Mutational analysis of a minibinder designed against a (2Fe-2S)-binding protein

The target was a (2Fe-2S)-binding protein from Amorphus.

Target sequence: MSQIRPLSFRLNGVDTSVTVEPRRTVAEMLRSDLRLSGTTVGCEQGSCGSCTVIVDGEPVRACTLFAVQLEGRELRTIEGLARDGSIQALQEAFVEEDAVQCGFCTSGFLVLAAAALESDPFIEDEAIDALVSANLCRCTGYGPIRRAVRKAAKTTRRAT

Starting binder sequence: PFYKYFQVSISMLDVAKDAIDIMFEARDNGDDEKIEKLMKKLIKKYGPEKAKEALEFAKLIFQ

All structures and binding effects described here were computed, not measured.

Round 1 introduced F6Y/I20V into the binder. F6, in the N-terminal loop, had made a backbone hydrogen bond to target Q69, and I20, in helix 1, had rested against target P22 and F66. The modelled interface improved, and the variant became the current lead. Both new residues kept those contacts, and binder I10 reached target E44. The smaller valine may have fitted its nonpolar site better, but neither mutation was tested alone.

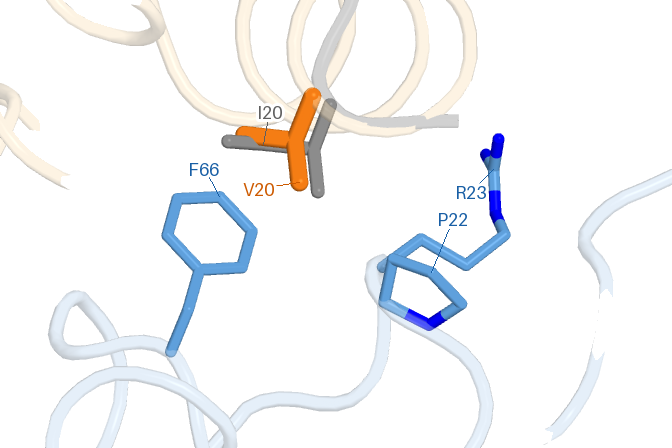
I20V beside target P22, R23 and F66, with the old side chain gray, the new one orange and target residues blue. Only one of the repeated predictions is pictured each time, with dashes for its possible hydrogen bonds; the description keeps to bonds found in a majority of the models.

Round 2 tested Y3E/D18W. Loop residue Y3 had lain against target P59 and V60, while D18, in helix 1, had formed a salt bridge with target R23. The modelled interaction got weaker, and the pair was dropped. Neither replacement held a lasting contact, so losing the aromatic packing, the charge pair or both probably mattered.

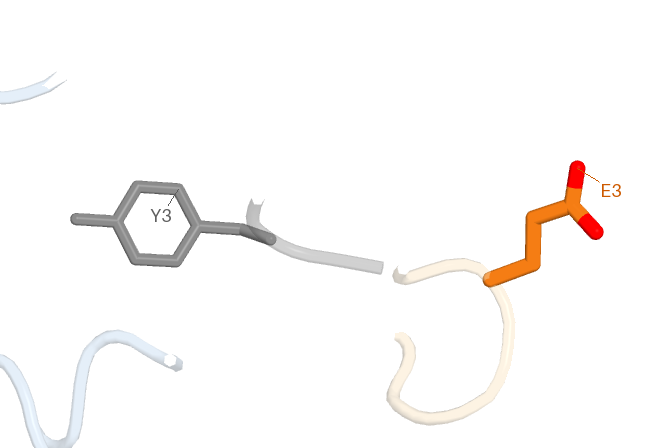
Y3E, with the old binder superimposed on the new pose.

Round 3 made Y5L/R27K. Y5 had touched target V55, V60 and R73, whereas R27, in helix 1, had no consistent partner. The pair was expected to help and was carried forward. L5 kept V55 and R73 and exchanged V60 for target L65, while K27 remained unengaged. A better fit of leucine among these aliphatic side chains was the likelier cause, though it was not isolated.

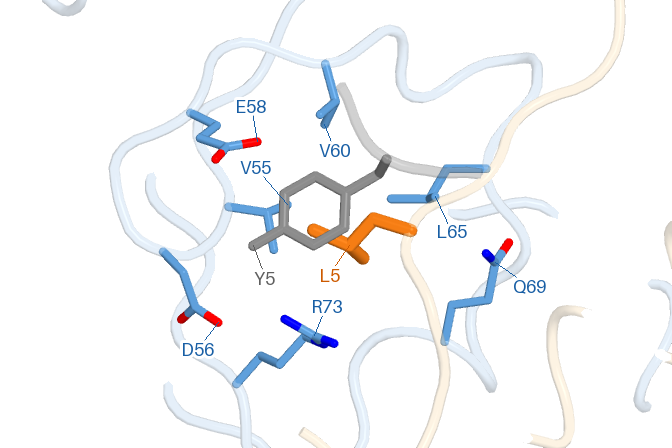
Y5L among target V55, V60, L65 and R73.

In round 4, K17E/V20M altered helix 1. K17 had contacted target R23 and F66 and formed a salt bridge with E28; V20 had touched target P22 and F66. The modelled interface deteriorated sharply, and the current lead stood. The variant could not be placed reliably, leaving its contacts unknown. Glutamate may have been repelled by target E28, or the longer methionine may have crowded its site.

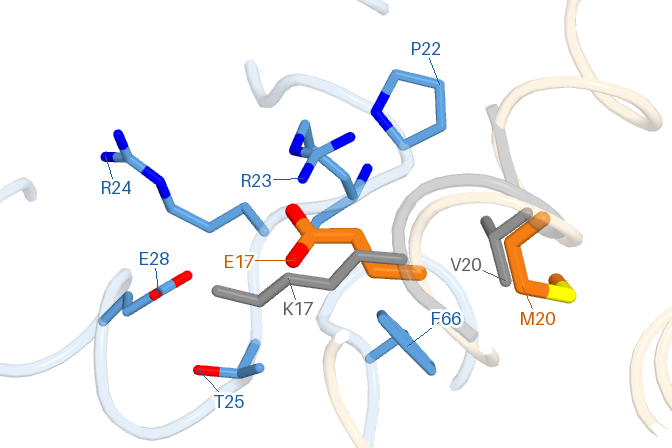
K17E/V20M overlaid on the earlier pose, near target P22, R23, E28 and F66.

Round 5 applied F2P to a loop residue that had lacked any stable target contact. The modelled interaction got stronger, and the mutation joined the current lead. P2 settled against target E71, although binder Q7 lost its packing on target T64 and binder D21 let go of target S2. Proline restricts the backbone and may have held the terminus in a suitable shape.

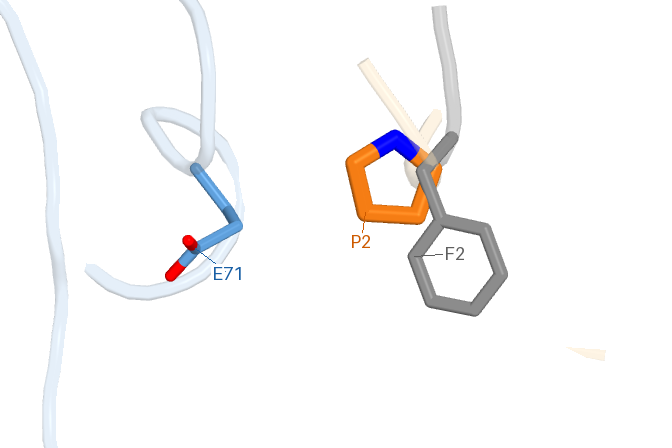
F2P next to target E71.

Round 6 examined L5W, enlarging the leucine that had sat against target V55, L65 and R73. This was expected to hurt greatly and was rejected. Tryptophan kept those partners and added target V60, but the pose moved. Binder P1 and P2 lost target R73 and E71, and binder Y3 left target Q69 for P59, V60 and R61. The bulky ring apparently displaced the surrounding loop.

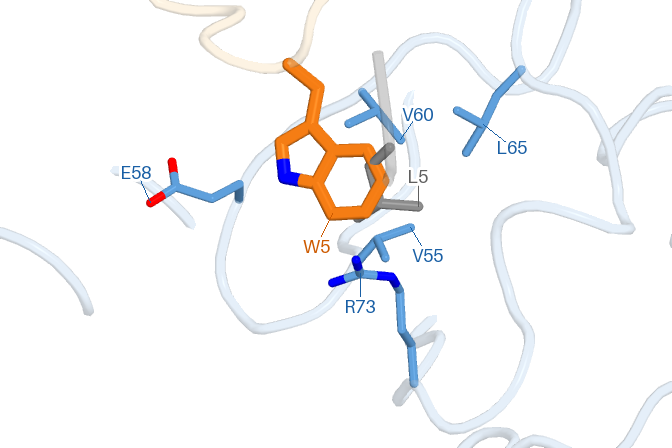
L5W near target V55, V60, L65 and R73, with the old binder superimposed on the new pose.

Round 7 combined V8I/K34R. Loop residue V8 had grazed target T64 and F66, and K34, in helix 2, had made no persistent contact. The modelled interface deteriorated, so neither was kept. I8 brushed only T64, R34 brushed target M1, and binder F62 lost target V68. These small changes did not show which mutation was responsible.

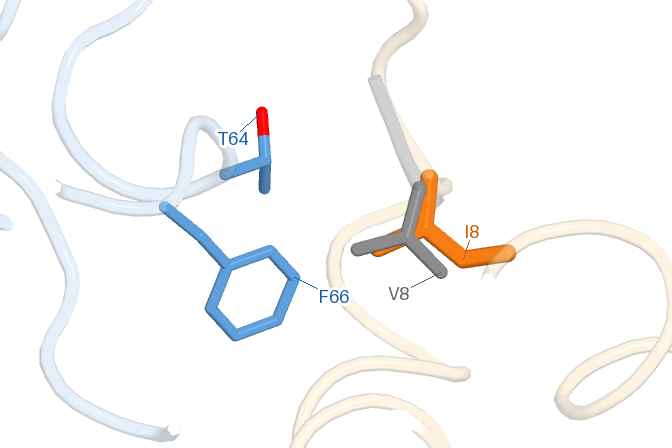
V8I beside target T64 and F66.

Round 8 tried K4R/L5F. K4 had made a backbone hydrogen bond to target Q69, and L5 had contacted target V55, L65 and R73. The modelled interaction became much weaker, and the variant was discarded. R4 lost the bond, F5 added target V60, and binder P1, P2 and Y3 lost their packing on target R73, E71 and Q69, respectively. The resemblance to L5W implicated the ring without excluding the arginine.

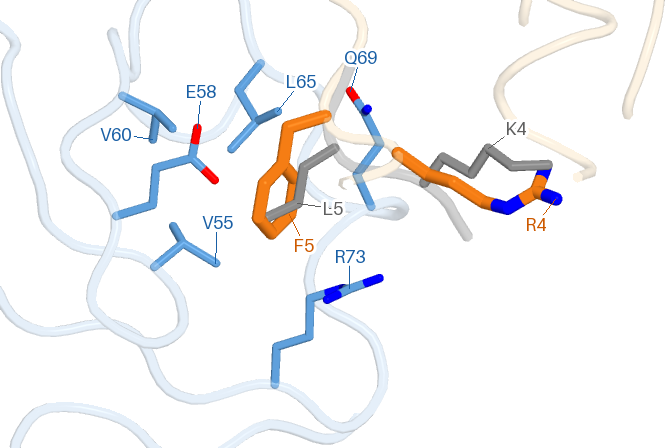
K4R/L5F with target V55, V60, L65, Q69 and R73.

Round 9 introduced Y3G/V8I. In the current lead, Y3 lay against target V68, Q69 and E71 and made a backbone hydrogen bond to R73; V8 skimmed target T64 and F66. The pair was expected to hurt and was set aside. G3 kept only the backbone bond, and I8 the same light contacts. Binder Q7 and I61 gained packing, but P1, P2 and K4 lost their partners, suggesting that the tyrosine had helped seat the loop.

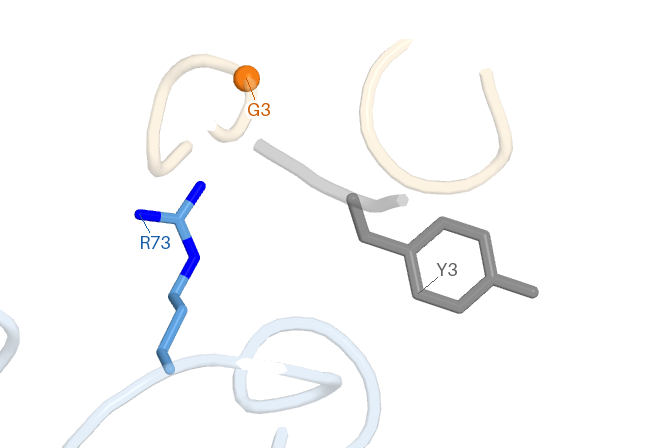
Y3G near target R73, with the old binder superimposed on the new pose.

In round 10, K4N/K17E replaced the lysine whose backbone had bonded to target Q69 and the one that had engaged target R23, F66 and E28. A large deterioration of the modelled interface followed, leaving the current lead unchanged. No dependable pose emerged. Both variants carrying K17E thus behaved alike, consistent with repulsion from target E28, although each bore a second mutation.

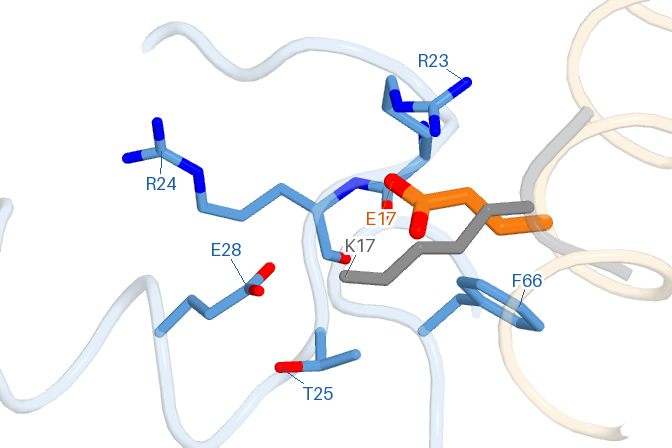
K17E overlaid on the earlier pose, near target R23, E28 and F66.

Round 11 tested V8I alone, at the valine that had lightly touched target T64 and F66. The modelled interaction weakened, and valine was retained. I8 grazed only T64, on which binder Q7 regained packing. The contacts offered no clear explanation, but the result suggested that V8I had contributed in rounds 7 and 9.

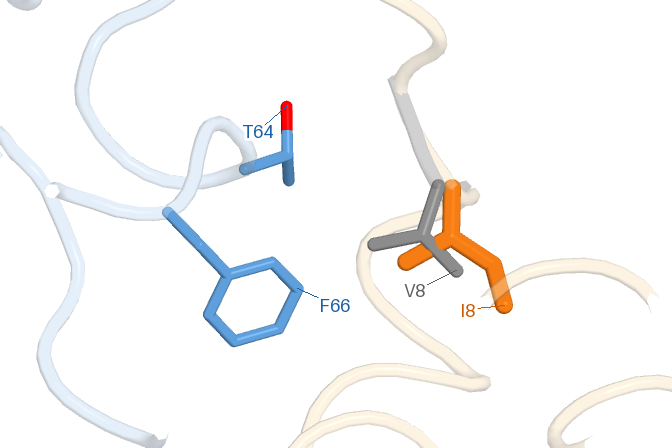
V8I with target T64 and F66.

Round 12 made P1G/Q7H in the loop. P1 had leaned on target R73, while Q7 had hydrogen-bonded to target T64 and the R61 backbone and touched L65. The modelled interface deteriorated markedly, and both were rejected. G1 disengaged, and H7 kept the T64 bond but traded the R61 bond for packing on target V60 and R61. Binder V8 gained a backbone bond to T64, while binder Y3, L13 and F62 lost contacts. Glycine may have loosened the terminus, and histidine may have lacked the reach of the glutamine amide.

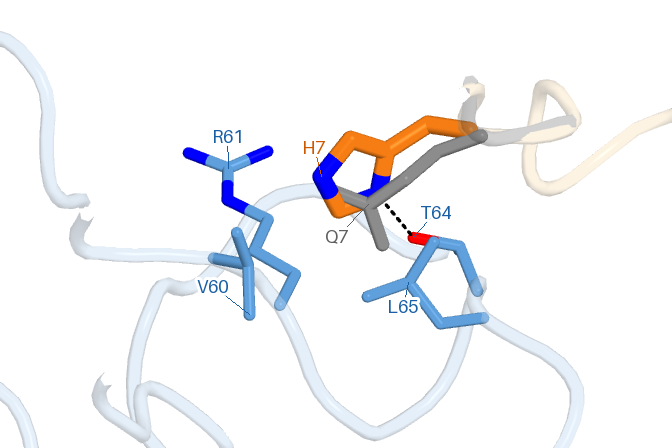
Q7H among target V60, R61, T64 and L65.

Round 13 examined P2D, replacing the proline that had rested on target E71. It was expected to hurt considerably and was not adopted. D2 found no lasting partner, binder P1 lost target R73, and binder Y3 and K4 lost target Q69, although Q7 gained packing on target T64. Greater flexibility and a negative charge near E71 were both plausible causes.

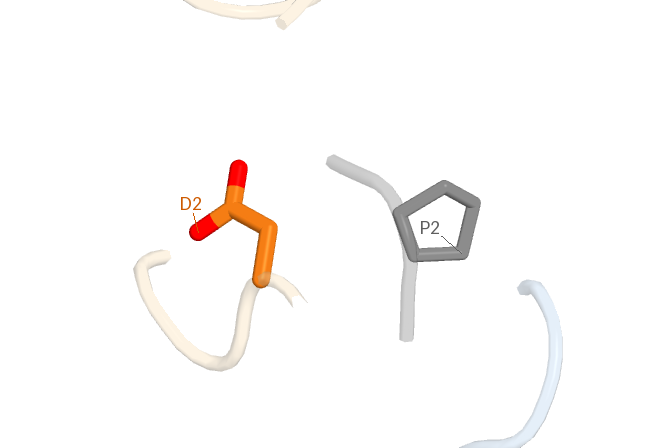
P2D, with the old binder superimposed on the new pose.

Round 14 combined L5H/D21S. L5 had contacted target V55, L65 and R73, and D21, in helix 1, had held target R23 through packing, a salt bridge and a hydrogen bond to its backbone. The modelled interaction got far weaker, and the current lead stood. The pose shifted, H5 merely brushed target V60, and S21 scarcely reached R23. Binder P1, P2 and Y3 also lost contacts, though Y3 gained V60. A polar ring in a nonpolar site and the missing charge could each have contributed.

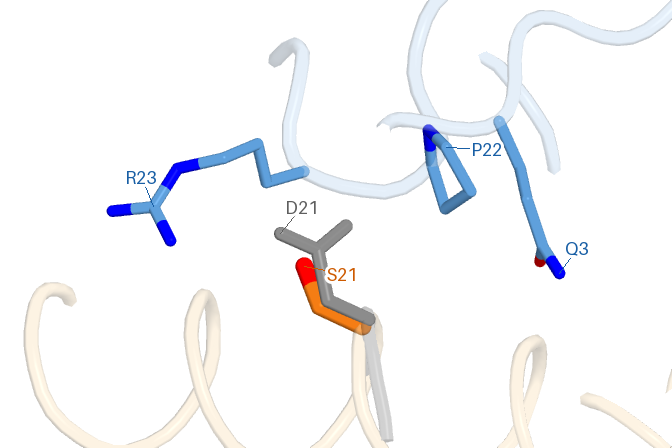
D21S near target Q3, P22 and R23.

Round 15 introduced I10L/L13A in helix 1, where I10 had lain against target G46 and T64, and L13 against target F66. The modelled interface deteriorated severely, and the pair was dropped. The pose was too uncertain to assign contacts. Alanine probably covered F66 less well, and the different branching of leucine may have fitted position 10 poorly.

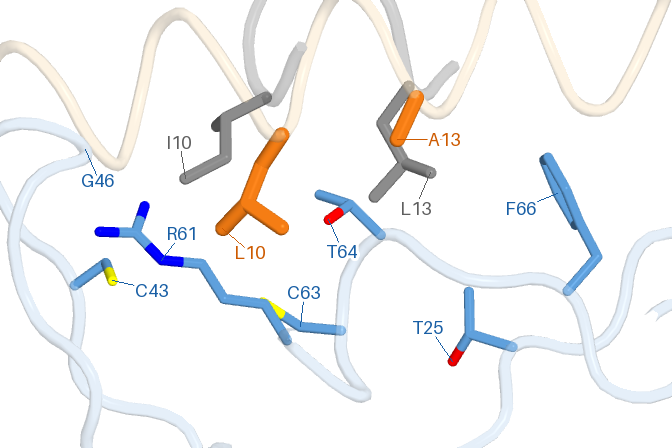
I10L/L13A overlaid on the earlier pose, near target G46, T64 and F66.

Round 16 tested K4Q/A16Y. The K4 backbone had bonded to target Q69, and A16, in helix 1, had touched target F66. The pair was expected to hurt substantially and was discarded. Both contacts persisted and binder V8 engaged target T64 and F66, but binder P2 moved from target E71 to R73, which P1 lost. Tyrosine may have been too large beside F66, although K4Q could also have disturbed the loop.

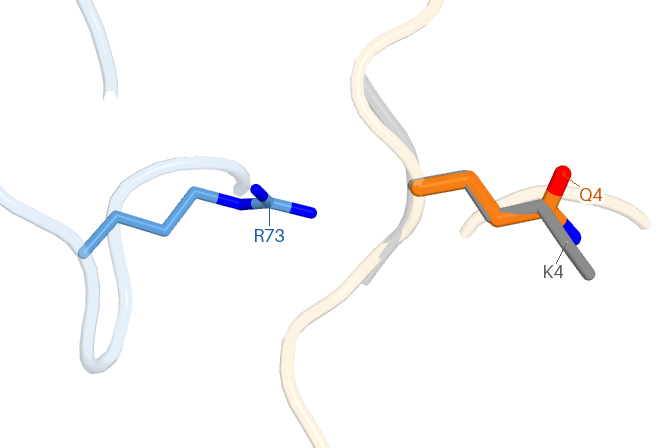
K4Q near target R73.

The best design was that of round 5, carrying F2P/Y5L/F6Y/I20V/R27K. Its modelled interaction was far stronger than that of the starting binder, and its interface was confidently predicted.

Final binder sequence: PPYKLYQVSISMLDVAKDAVDIMFEAKDNGDDEKIEKLMKKLIKKYGPEKAKEALEFAKLIFQ

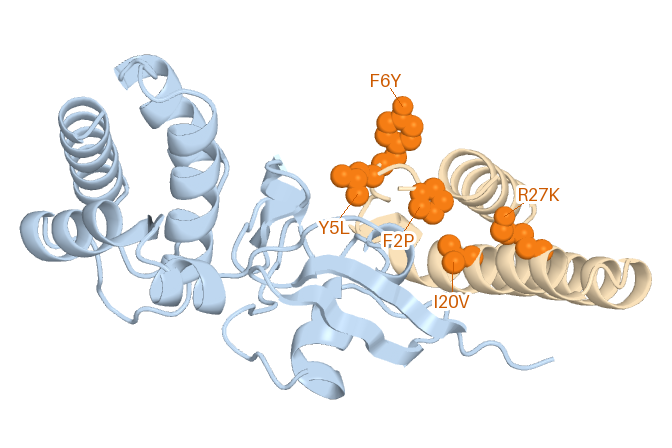
The final complex, with the target pale blue, the binder pale orange and the mutated side chains as orange spheres.

Overall, the predictions favored an N-terminal loop lying along target Q69, E71 and R73, secured by backbone hydrogen bonds from binder positions 3, 4 and 6. The preferred loop had prolines at 1 and 2, tyrosine at 3, leucine at 5, a hydrogen-bonding glutamine at 7 and valine at 8. In the helices, nonpolar L13, A16, V20 and F57 surrounded target F66, flanked by binder I10 and F24. Complementary charges completed the interface: binder K17 with target E28, D18 and D21 with target R23, and D28 with target R5.

Single mutations argued against aspartate at 2, tryptophan at 5 and isoleucine at 8. With less certainty, paired mutations disfavored other rings at 5, glycine at 1 or 3, histidine at 7, a smaller residue at 13, a bulky one at 16, and removal or reversal of the charges at 17, 18 and 21.